# Engineering a nanobody against an archaeal Fe-S cluster protein

The target was an Fe-S cluster protein from Archaea.

Target sequence: MTNTLYRENIMEHYRNPRNYGKLENPDLEYLGENLSCGDSLRFTLKMKKEKLDEIRFTGEACAISKAAASMLSEKILGIFIEDIMKIRKDDILKMLNIEIGPVRMKCALLPLESIQTAIRGKNDKSA

Starting nanobody, numbered sequentially along the chain: DVQLQASGGGSVQAGGSLRLSCVASQNIDDITVLGWYRQVPGSQRERVALILFSHEIYAGSVEGRFTISRDNAKNSIYLQMNNLKPEDSAVYYCRATYGRIYWGQGTQVTVSS

Structure prediction before any mutation:
């Protein structure tokens, strides 16, 4: 896929975000904020047998943040929550596969950090 | 639906090597999790090795001895198993997660003393 096609894919996910919305009875909920650019994304998660069963997100964010949330939410459905915690920042950058400058790096990573923070809160409370 | 077919199991003496293969019915380029699990009778399947996005995760008991790899052109994943031990004896299953979890048919690995 060429660099132009990756940017078009980002814009397509920005305009048509997958898993957009809010779960009615989530197991986990987290509001992720990037104060540098004003991005705000809310994630609601539902788990079944320690796997991610459902995820939804809403919010106001730049195209990169919103596209990253859309793409990541699709890719992590059905995986064990333990494995979601092992996803690396580099995995997100490769998923987007465009050049991301320092300012937009936080935009790209906001969804991963928000989802992992939500899961980390569960682990702390379930101890 | 993703269909997975595992092969390459067999019998080997301790210290030996085997290479498992798993062929997917569709393109694996965009599959988030590809991996190998194993099961002995009476126990739950346990994780052996995964490719998660672009990086590999191993169970501690196999780290340094087993290597997972993929060949996207052949829609295949592999498990190279070196320095095999009797406790590695199990039915090995390949897995793909693509919206949901898909399992291959098992292939038996038997390691004798």
């Amino acid at each position: 896929m060429t660099n132009t096609l990756y940017r078009e894919n980002i814009m397509e996910h920005y305009r048509n975000p997958r898993n957009y919305g809010k779960l009615e009875n989530p197991d986990l909920e987290y509001l992720g904020e990037n104060l540098s650019c004003g991005d705000s994304l809310r994630f609601t998660l539902k788990m079944k047998k320690e796997k991610l069963d459902e995820i939804r997100f809403t919010g106001e964010a730049c195209a990169i943040s919103k596209a990253a949330a859309s793409m990541l939410s699709e890719k992590i459905l059905g995986i064990f929550i333990e494995d979601i915690m092992k996803i690396r920042k580099d995995d997100i950058l490769k998923m987007l596969n465009i050049e991301i400058g320092p300012v937009r790096m936080k935009c790209a990573l906001l969804p991963l950090e928000s989802i992992q923070t939500a899961i980390r809160g569960k682990n702390d409370k379930s101890a | 639906d993703v269909q997975l077919q595992a092969s390459g199991g067999g019998s080997v003496q301790a210290g030996g090597s085997l290479r498992l293969s798993c062929v997917a019915s569709q393109n694996i380029d965009d599959i988030t999790v590809l991996g190998w699990y194993r099961q002995v009778p009476g126990s739950q399947r346990e994780r052996v090795a995964l490719i998660l996005f672009s990086h590999e995760i191993y169970a501690g008991s196999v780290e340094g001895r087993f290597t997972i790899s993929r060949d996207n052109a052949k829609n295949s994943i592999y498990l190279q198993m070196n320095n095999l031990k009797p406790e590695d004896s199990a039915v090995y299953y390949c897995r793909a997660t693509y919206g949901r979890i898909y399992w291959g048919q098992g292939t038996q690995v038997t390691v004798s003393s």

All structures and binding outcomes described here were predicted by computation rather than measured.

## Round 1: His55 to Asn

With His55 changed to Asn in the binder's CDR2 loop, predicted binding deteriorated. Histidine had rested against target Arg88 and hydrogen-bonded to Asp91 and the Lys86 backbone. Asparagine offered only a hydrogen bond to Arg88, probably too little compensation, although contacts elsewhere also shifted. The starting design remained the template for further changes.

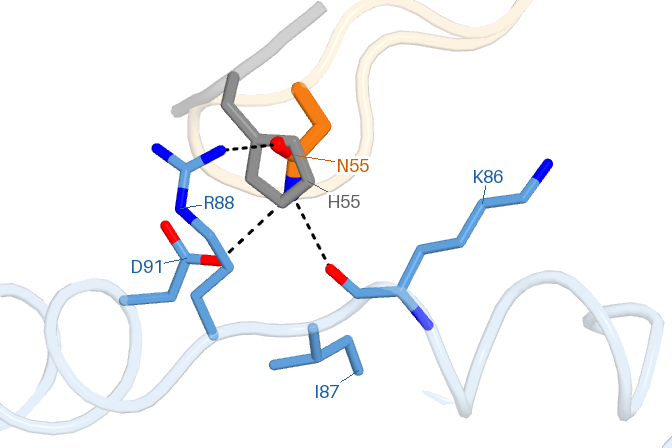
His55 (gray) to Asn (orange), with target Lys86, Ile87, Arg88 and Asp91 in blue. Here and below, any dashes link polar atoms that lie close in one sampled model; the discussion ignores those that don't recur across predictions.

## Round 2: Ile101 to Glu

The Ile101 to Glu variant, altered in CDR3, showed better predicted binding. Isoleucine had merely leaned on Lys51, in a target strand, whereas glutamate formed a salt bridge with it. Pairing opposite charges probably explained the gain, and this variant became the template.

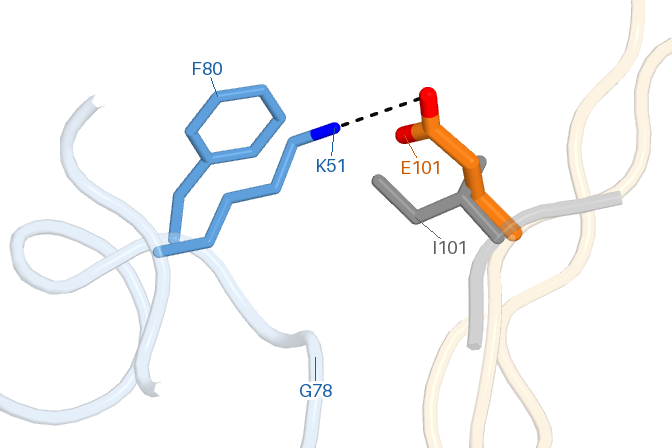
Ile101 to Glu, with target Lys51, Gly78 and Phe80.

## Round 3: Asp30 to Gly

Asp30 to Gly, in CDR1, was binding-neutral in the prediction. Both residues only grazed target Lys75, suggesting that the acidic side chain contributed little despite the nearby positive charge. The template kept Asp30.

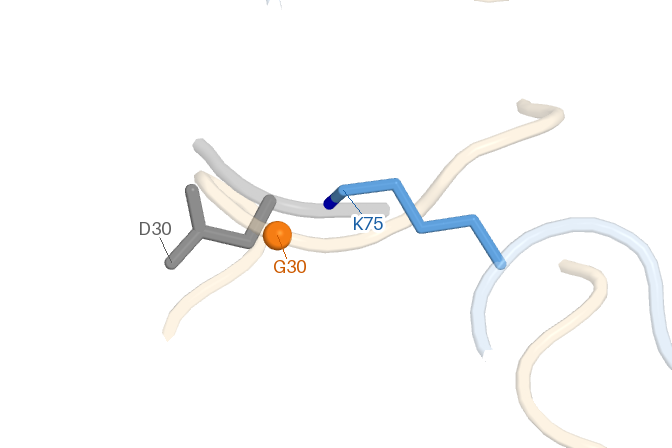
Asp30 to Gly, with target Lys75.

## Round 4: Phe53 to Leu

Phe53 to Leu, in CDR2, appeared inconsequential for modelled binding. Leucine lay against target Lys75, Ile87 and Asp91 as phenylalanine had, so hydrophobic bulk seemed sufficient without an aromatic ring. The change was not adopted.

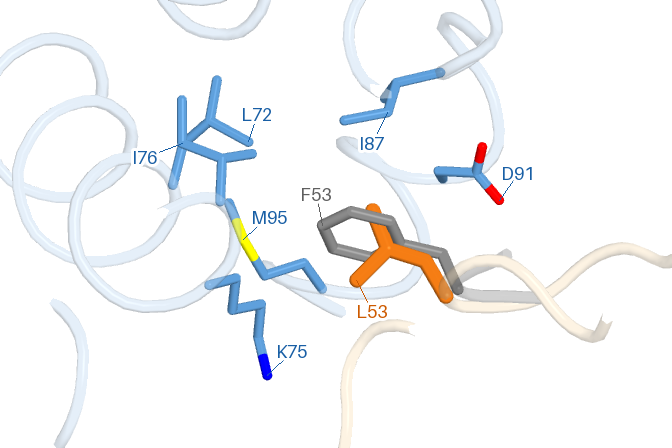
Phe53 to Leu, with target residues including Lys75, Ile87 and Asp91.

## Round 5: Thr97 to Gln

For the CDR3 variant Thr97 to Gln, predicted binding stayed about the same. Threonine had sat against Gly78 and Ile79 in a target loop. Glutamine still touched Ile79 and hydrogen-bonded to the Gly78 backbone, while binder Arg95 gained a salt bridge to target Asp83. These polar contacts may only have repaid the cost of displacing water. The template kept Thr97.

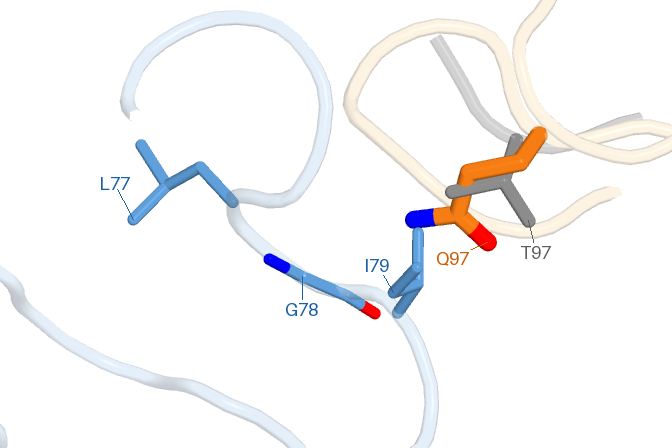
Thr97 to Gln, with target Leu77, Gly78 and Ile79.

## Round 6: Gly99 to Lys

The Gly99 to Lys variant, also in CDR3, showed better computed binding and became the template. Lysine, like glycine, scarcely reached target Leu77 and Gly78, so the contacts did not explain the improvement.

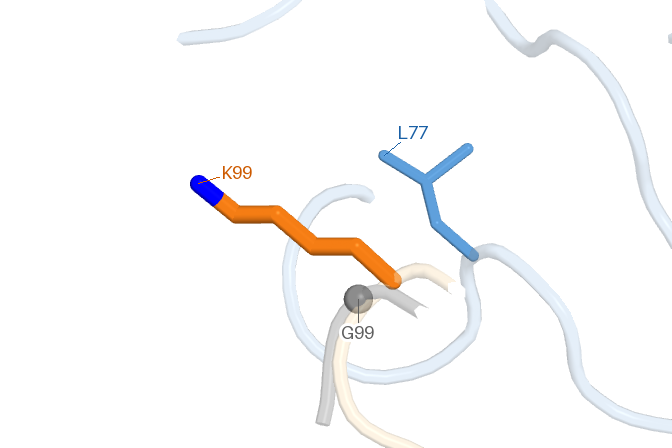
Gly99 to Lys, with target Leu77.

## Round 7: His55 to Glu

His55 to Glu was a large loss for predicted binding and was discarded. Glutamate formed a salt bridge with target Arg88 but gave up histidine's hydrogen bond to Asp91. Binder Ser54 also lost its hydrogen bonds to Asp91, and binder Phe53 parted from target Ile76. Both replacements for His55 had thus broken its link to Asp91; glutamate may have done further harm by repelling that acidic residue.

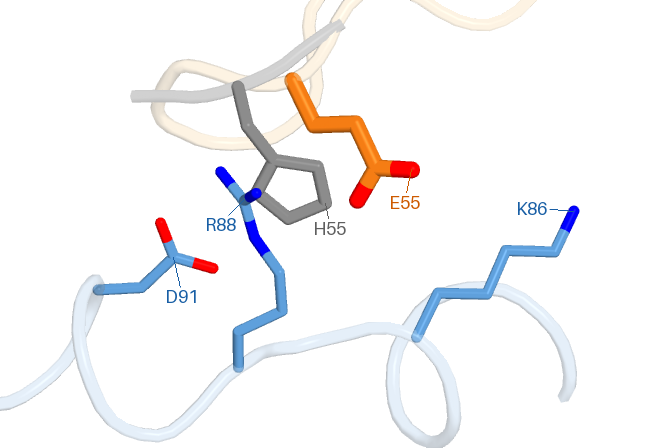
His55 to Glu, with target Lys86, Arg88 and Asp91.

## Round 8: Thr97 to Tyr

Thr97 to Tyr appeared detrimental to modelled binding. Tyrosine preserved the contacts with target Gly78 and Ile79 and also reached Leu77, hydrogen-bonding to its backbone. The added contacts did not account for the decline, though the large ring may have fitted awkwardly against this loop. The template was unchanged.

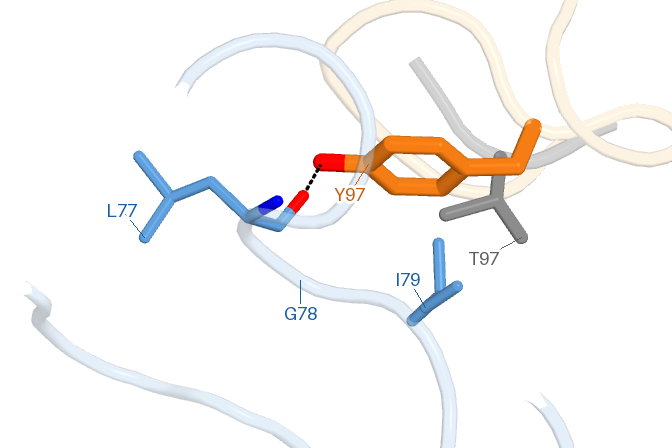
Thr97 to Tyr, with target Leu77, Gly78 and Ile79.

## Round 9: Thr32 to Ala

For the CDR1 variant Thr32 to Ala, predicted binding improved. Alanine stayed against target Lys75 but lacked threonine's hydrogen bond to its backbone. Meanwhile, the backbone of binder Asp30 gained a hydrogen bond to Lys75, and binder Tyr37 and Leu50 met target Phe80 and Asp83, respectively. The smaller side chain may have let the surfaces settle together. Ala32 entered the template.

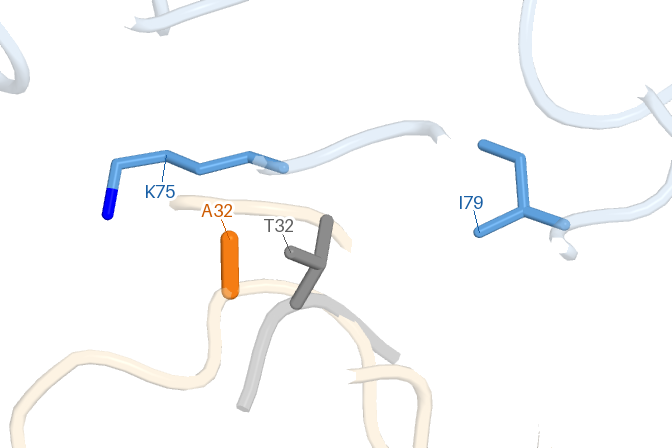
Thr32 to Ala, with target Lys75 and Ile79.

## Round 10: Lys99 to Gly

The Lys99 to Gly variant, a reversal of round 6, showed essentially unchanged predicted binding. Lysine by now rested against target Glu74, while glycine only skimmed Glu74, Leu77 and Gly78. Lysine's earlier advantage therefore seemed either uncertain or dependent on its surroundings. The template retained Lys99.

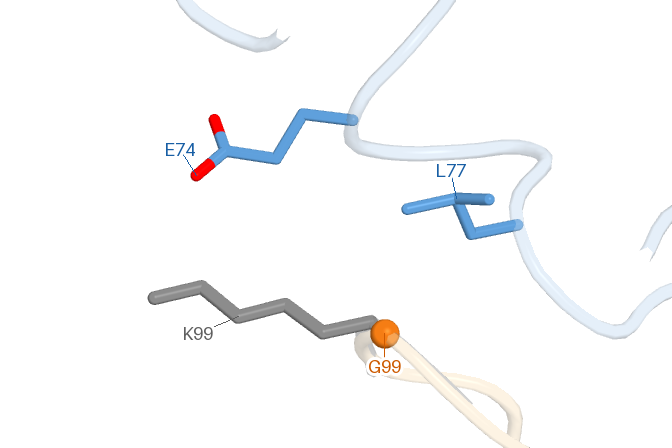
Lys99 to Gly, with target Glu74 and Leu77.

## Round 11: Ile57 to Leu

Ile57 to Leu, in CDR2, was computed to be binding-neutral. Either isomer lay against target Lys86, suggesting that this contact tolerated different branching. Binder Lys99 lost its contact with target Glu74 at no evident cost. Ile57 stayed in the template.

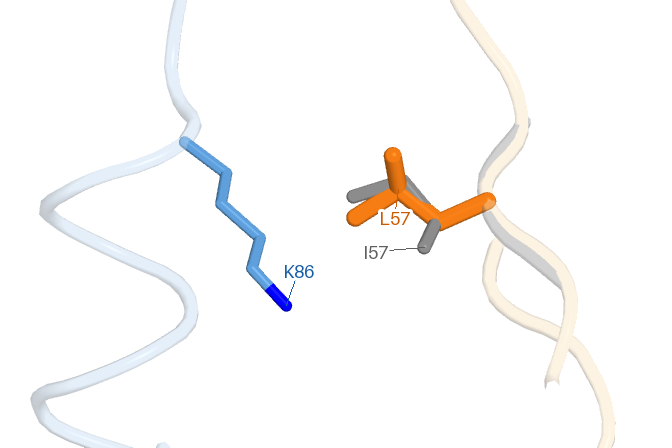
Ile57 to Leu, with target Lys86.

## Round 12: Leu52 to Ile

Leu52 to Ile, also in CDR2, appeared detrimental to predicted binding and was dropped. Leucine had touched target Lys86 and Ile87, whereas isoleucine touched Asp83 and Ile87. Binder Ser54 lost contact with target Lys94, although binder His55 gained a hydrogen bond to the target's Lys86 backbone. Branching nearer the main chain probably suited this site less well.

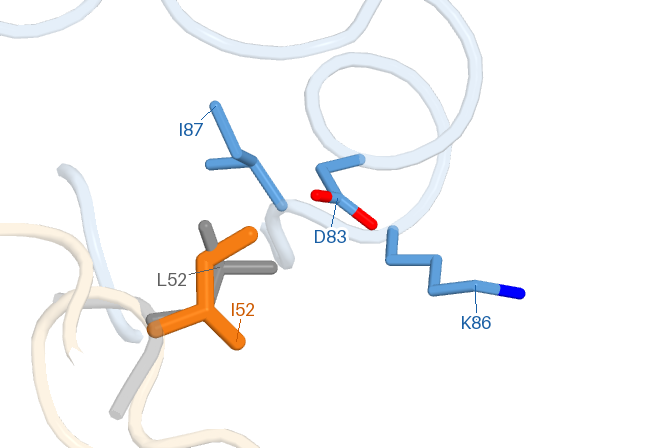
Leu52 to Ile, with target Asp83, Lys86 and Ile87.

## Round 13: Thr97 to Val

For the Thr97 to Val variant, computed binding improved. Valine, which has a methyl in place of threonine's hydroxyl, held on to target Gly78 and Ile79 and added Ile76. Next to it, binder Tyr98 settled against target Glu74 and Lys75 and hydrogen-bonded to Glu74. Taken with the glutamine and tyrosine results, this suggested a site best filled by a compact, nonpolar side chain. Val97 was carried forward.

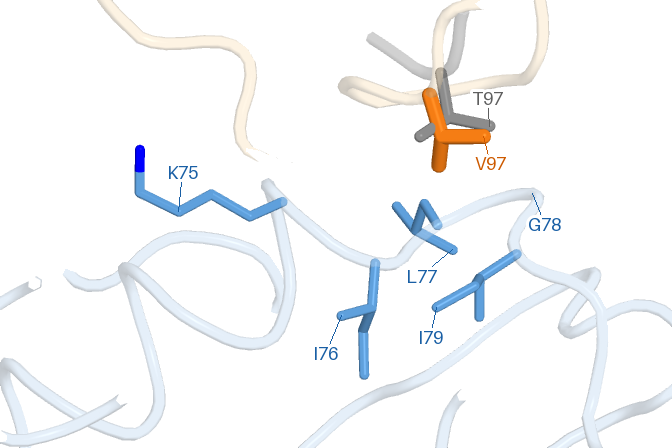
Thr97 to Val, with target Lys75, Ile76, Leu77, Gly78 and Ile79.

## Round 14: Glu101 to Arg

The Glu101 to Arg variant showed far poorer predicted binding. Arginine still touched target Lys51, but the salt bridge gave way to neighboring positive charges. Binder Val97 and Tyr98 also lost their contacts with target Ile76 and Glu74, respectively. Glutamate had now outperformed both a neutral and a basic residue, consistent with charge governing this position. The template kept Glu101.

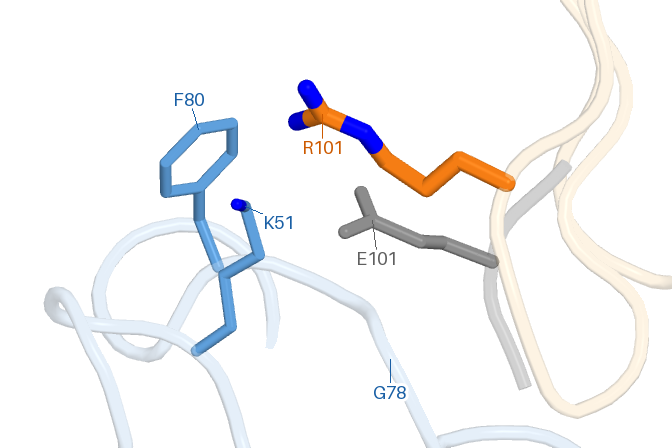
Glu101 to Arg, with target Lys51, Gly78 and Phe80.

## Round 15: Tyr98 to Val

Tyr98 to Val, in CDR3, was a large loss for modelled binding. Tyrosine had lain along target Glu74 and Lys75 and hydrogen-bonded to Glu74; the shorter valine made no lasting contact. Backbone hydrogen bonds from binder Lys99 and Arg100 to target Glu74 and Leu77 also disappeared, as did the contact of binder Val97 with target Ile76. Tyrosine probably helped hold CDR3 in place, and it was retained.

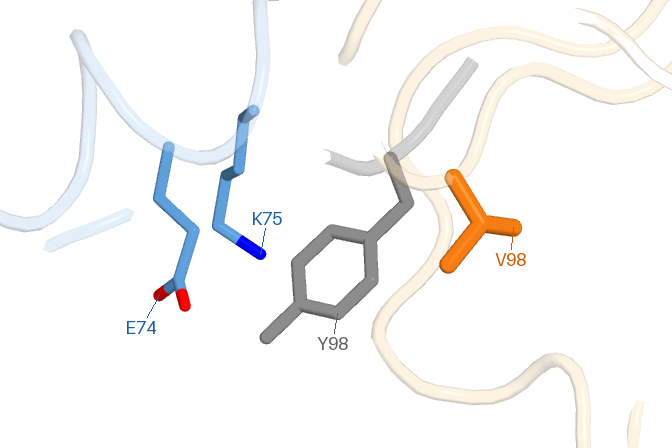
Tyr98 to Val, with target Glu74 and Lys75.

## Round 16: Lys99 to Tyr

Lys99 to Tyr appeared detrimental to predicted binding and was not adopted. In this template, lysine made a salt bridge and a backbone hydrogen bond with target Glu74. Tyrosine replaced these with a side-chain hydrogen bond, while binder Tyr98 and Val97 lost hold of target Glu74 and Ile76, respectively. Since glycine had been tolerated in round 10, disturbance by the bulky ring may have mattered as much as the missing charge.

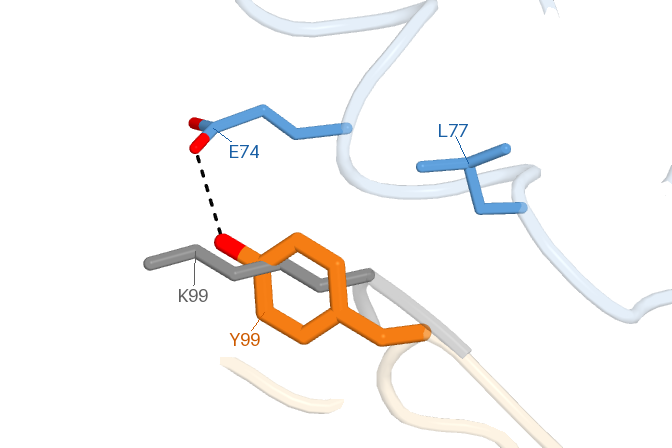
Lys99 to Tyr, with target Glu74 and Leu77.

## The resulting design

The best design was the template from round 13, combining Thr32 to Ala, Thr97 to Val, Gly99 to Lys and Ile101 to Glu. Its predicted binding was far better than that of the starting nanobody, and its interface was modelled with confidence.

Final sequence: DVQLQASGGGSVQAGGSLRLSCVASQNIDDIAVLGWYRQVPGSQRERVALILFSHEIYAGSVEGRFTISRDNAKNSIYLQMNNLKPEDSAVYYCRAVYKREYWGQGTQVTVSS

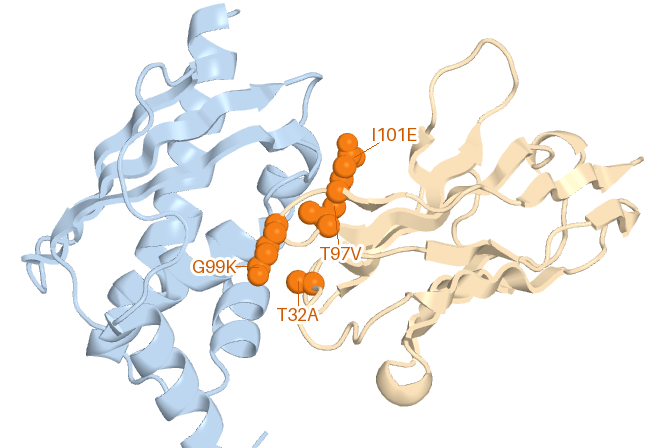
The final complex, with the target in pale blue, the binder in pale orange and side chains differing from the start as orange spheres.

## What this target wants from a binder

In CDR3, the predictions favored a compact, nonpolar Val97 against target Ile76, Gly78 and Ile79, an aromatic Tyr98 reaching target Glu74 and Lys75, and an acidic Glu101 opposite target Lys51. Binder Lys99 complemented target Glu74, although its advantage over glycine was inconsistent.

In CDR2, they favored Leu52 against target Lys86 and Ile87, with binder Ser54 and His55 hydrogen-bonding to target Asp91. In CDR1, the small Ala32 was preferred to threonine beside target Lys75. Binder positions 53 and 57 tolerated leucine, and position 30 tolerated glycine.

The predictions argued most strongly against a positive charge at binder position 101, an acid at 55 and a short side chain such as valine at 98. They also disfavored asparagine at 55, isoleucine at 52 and a bulky tyrosine at 97 or 99.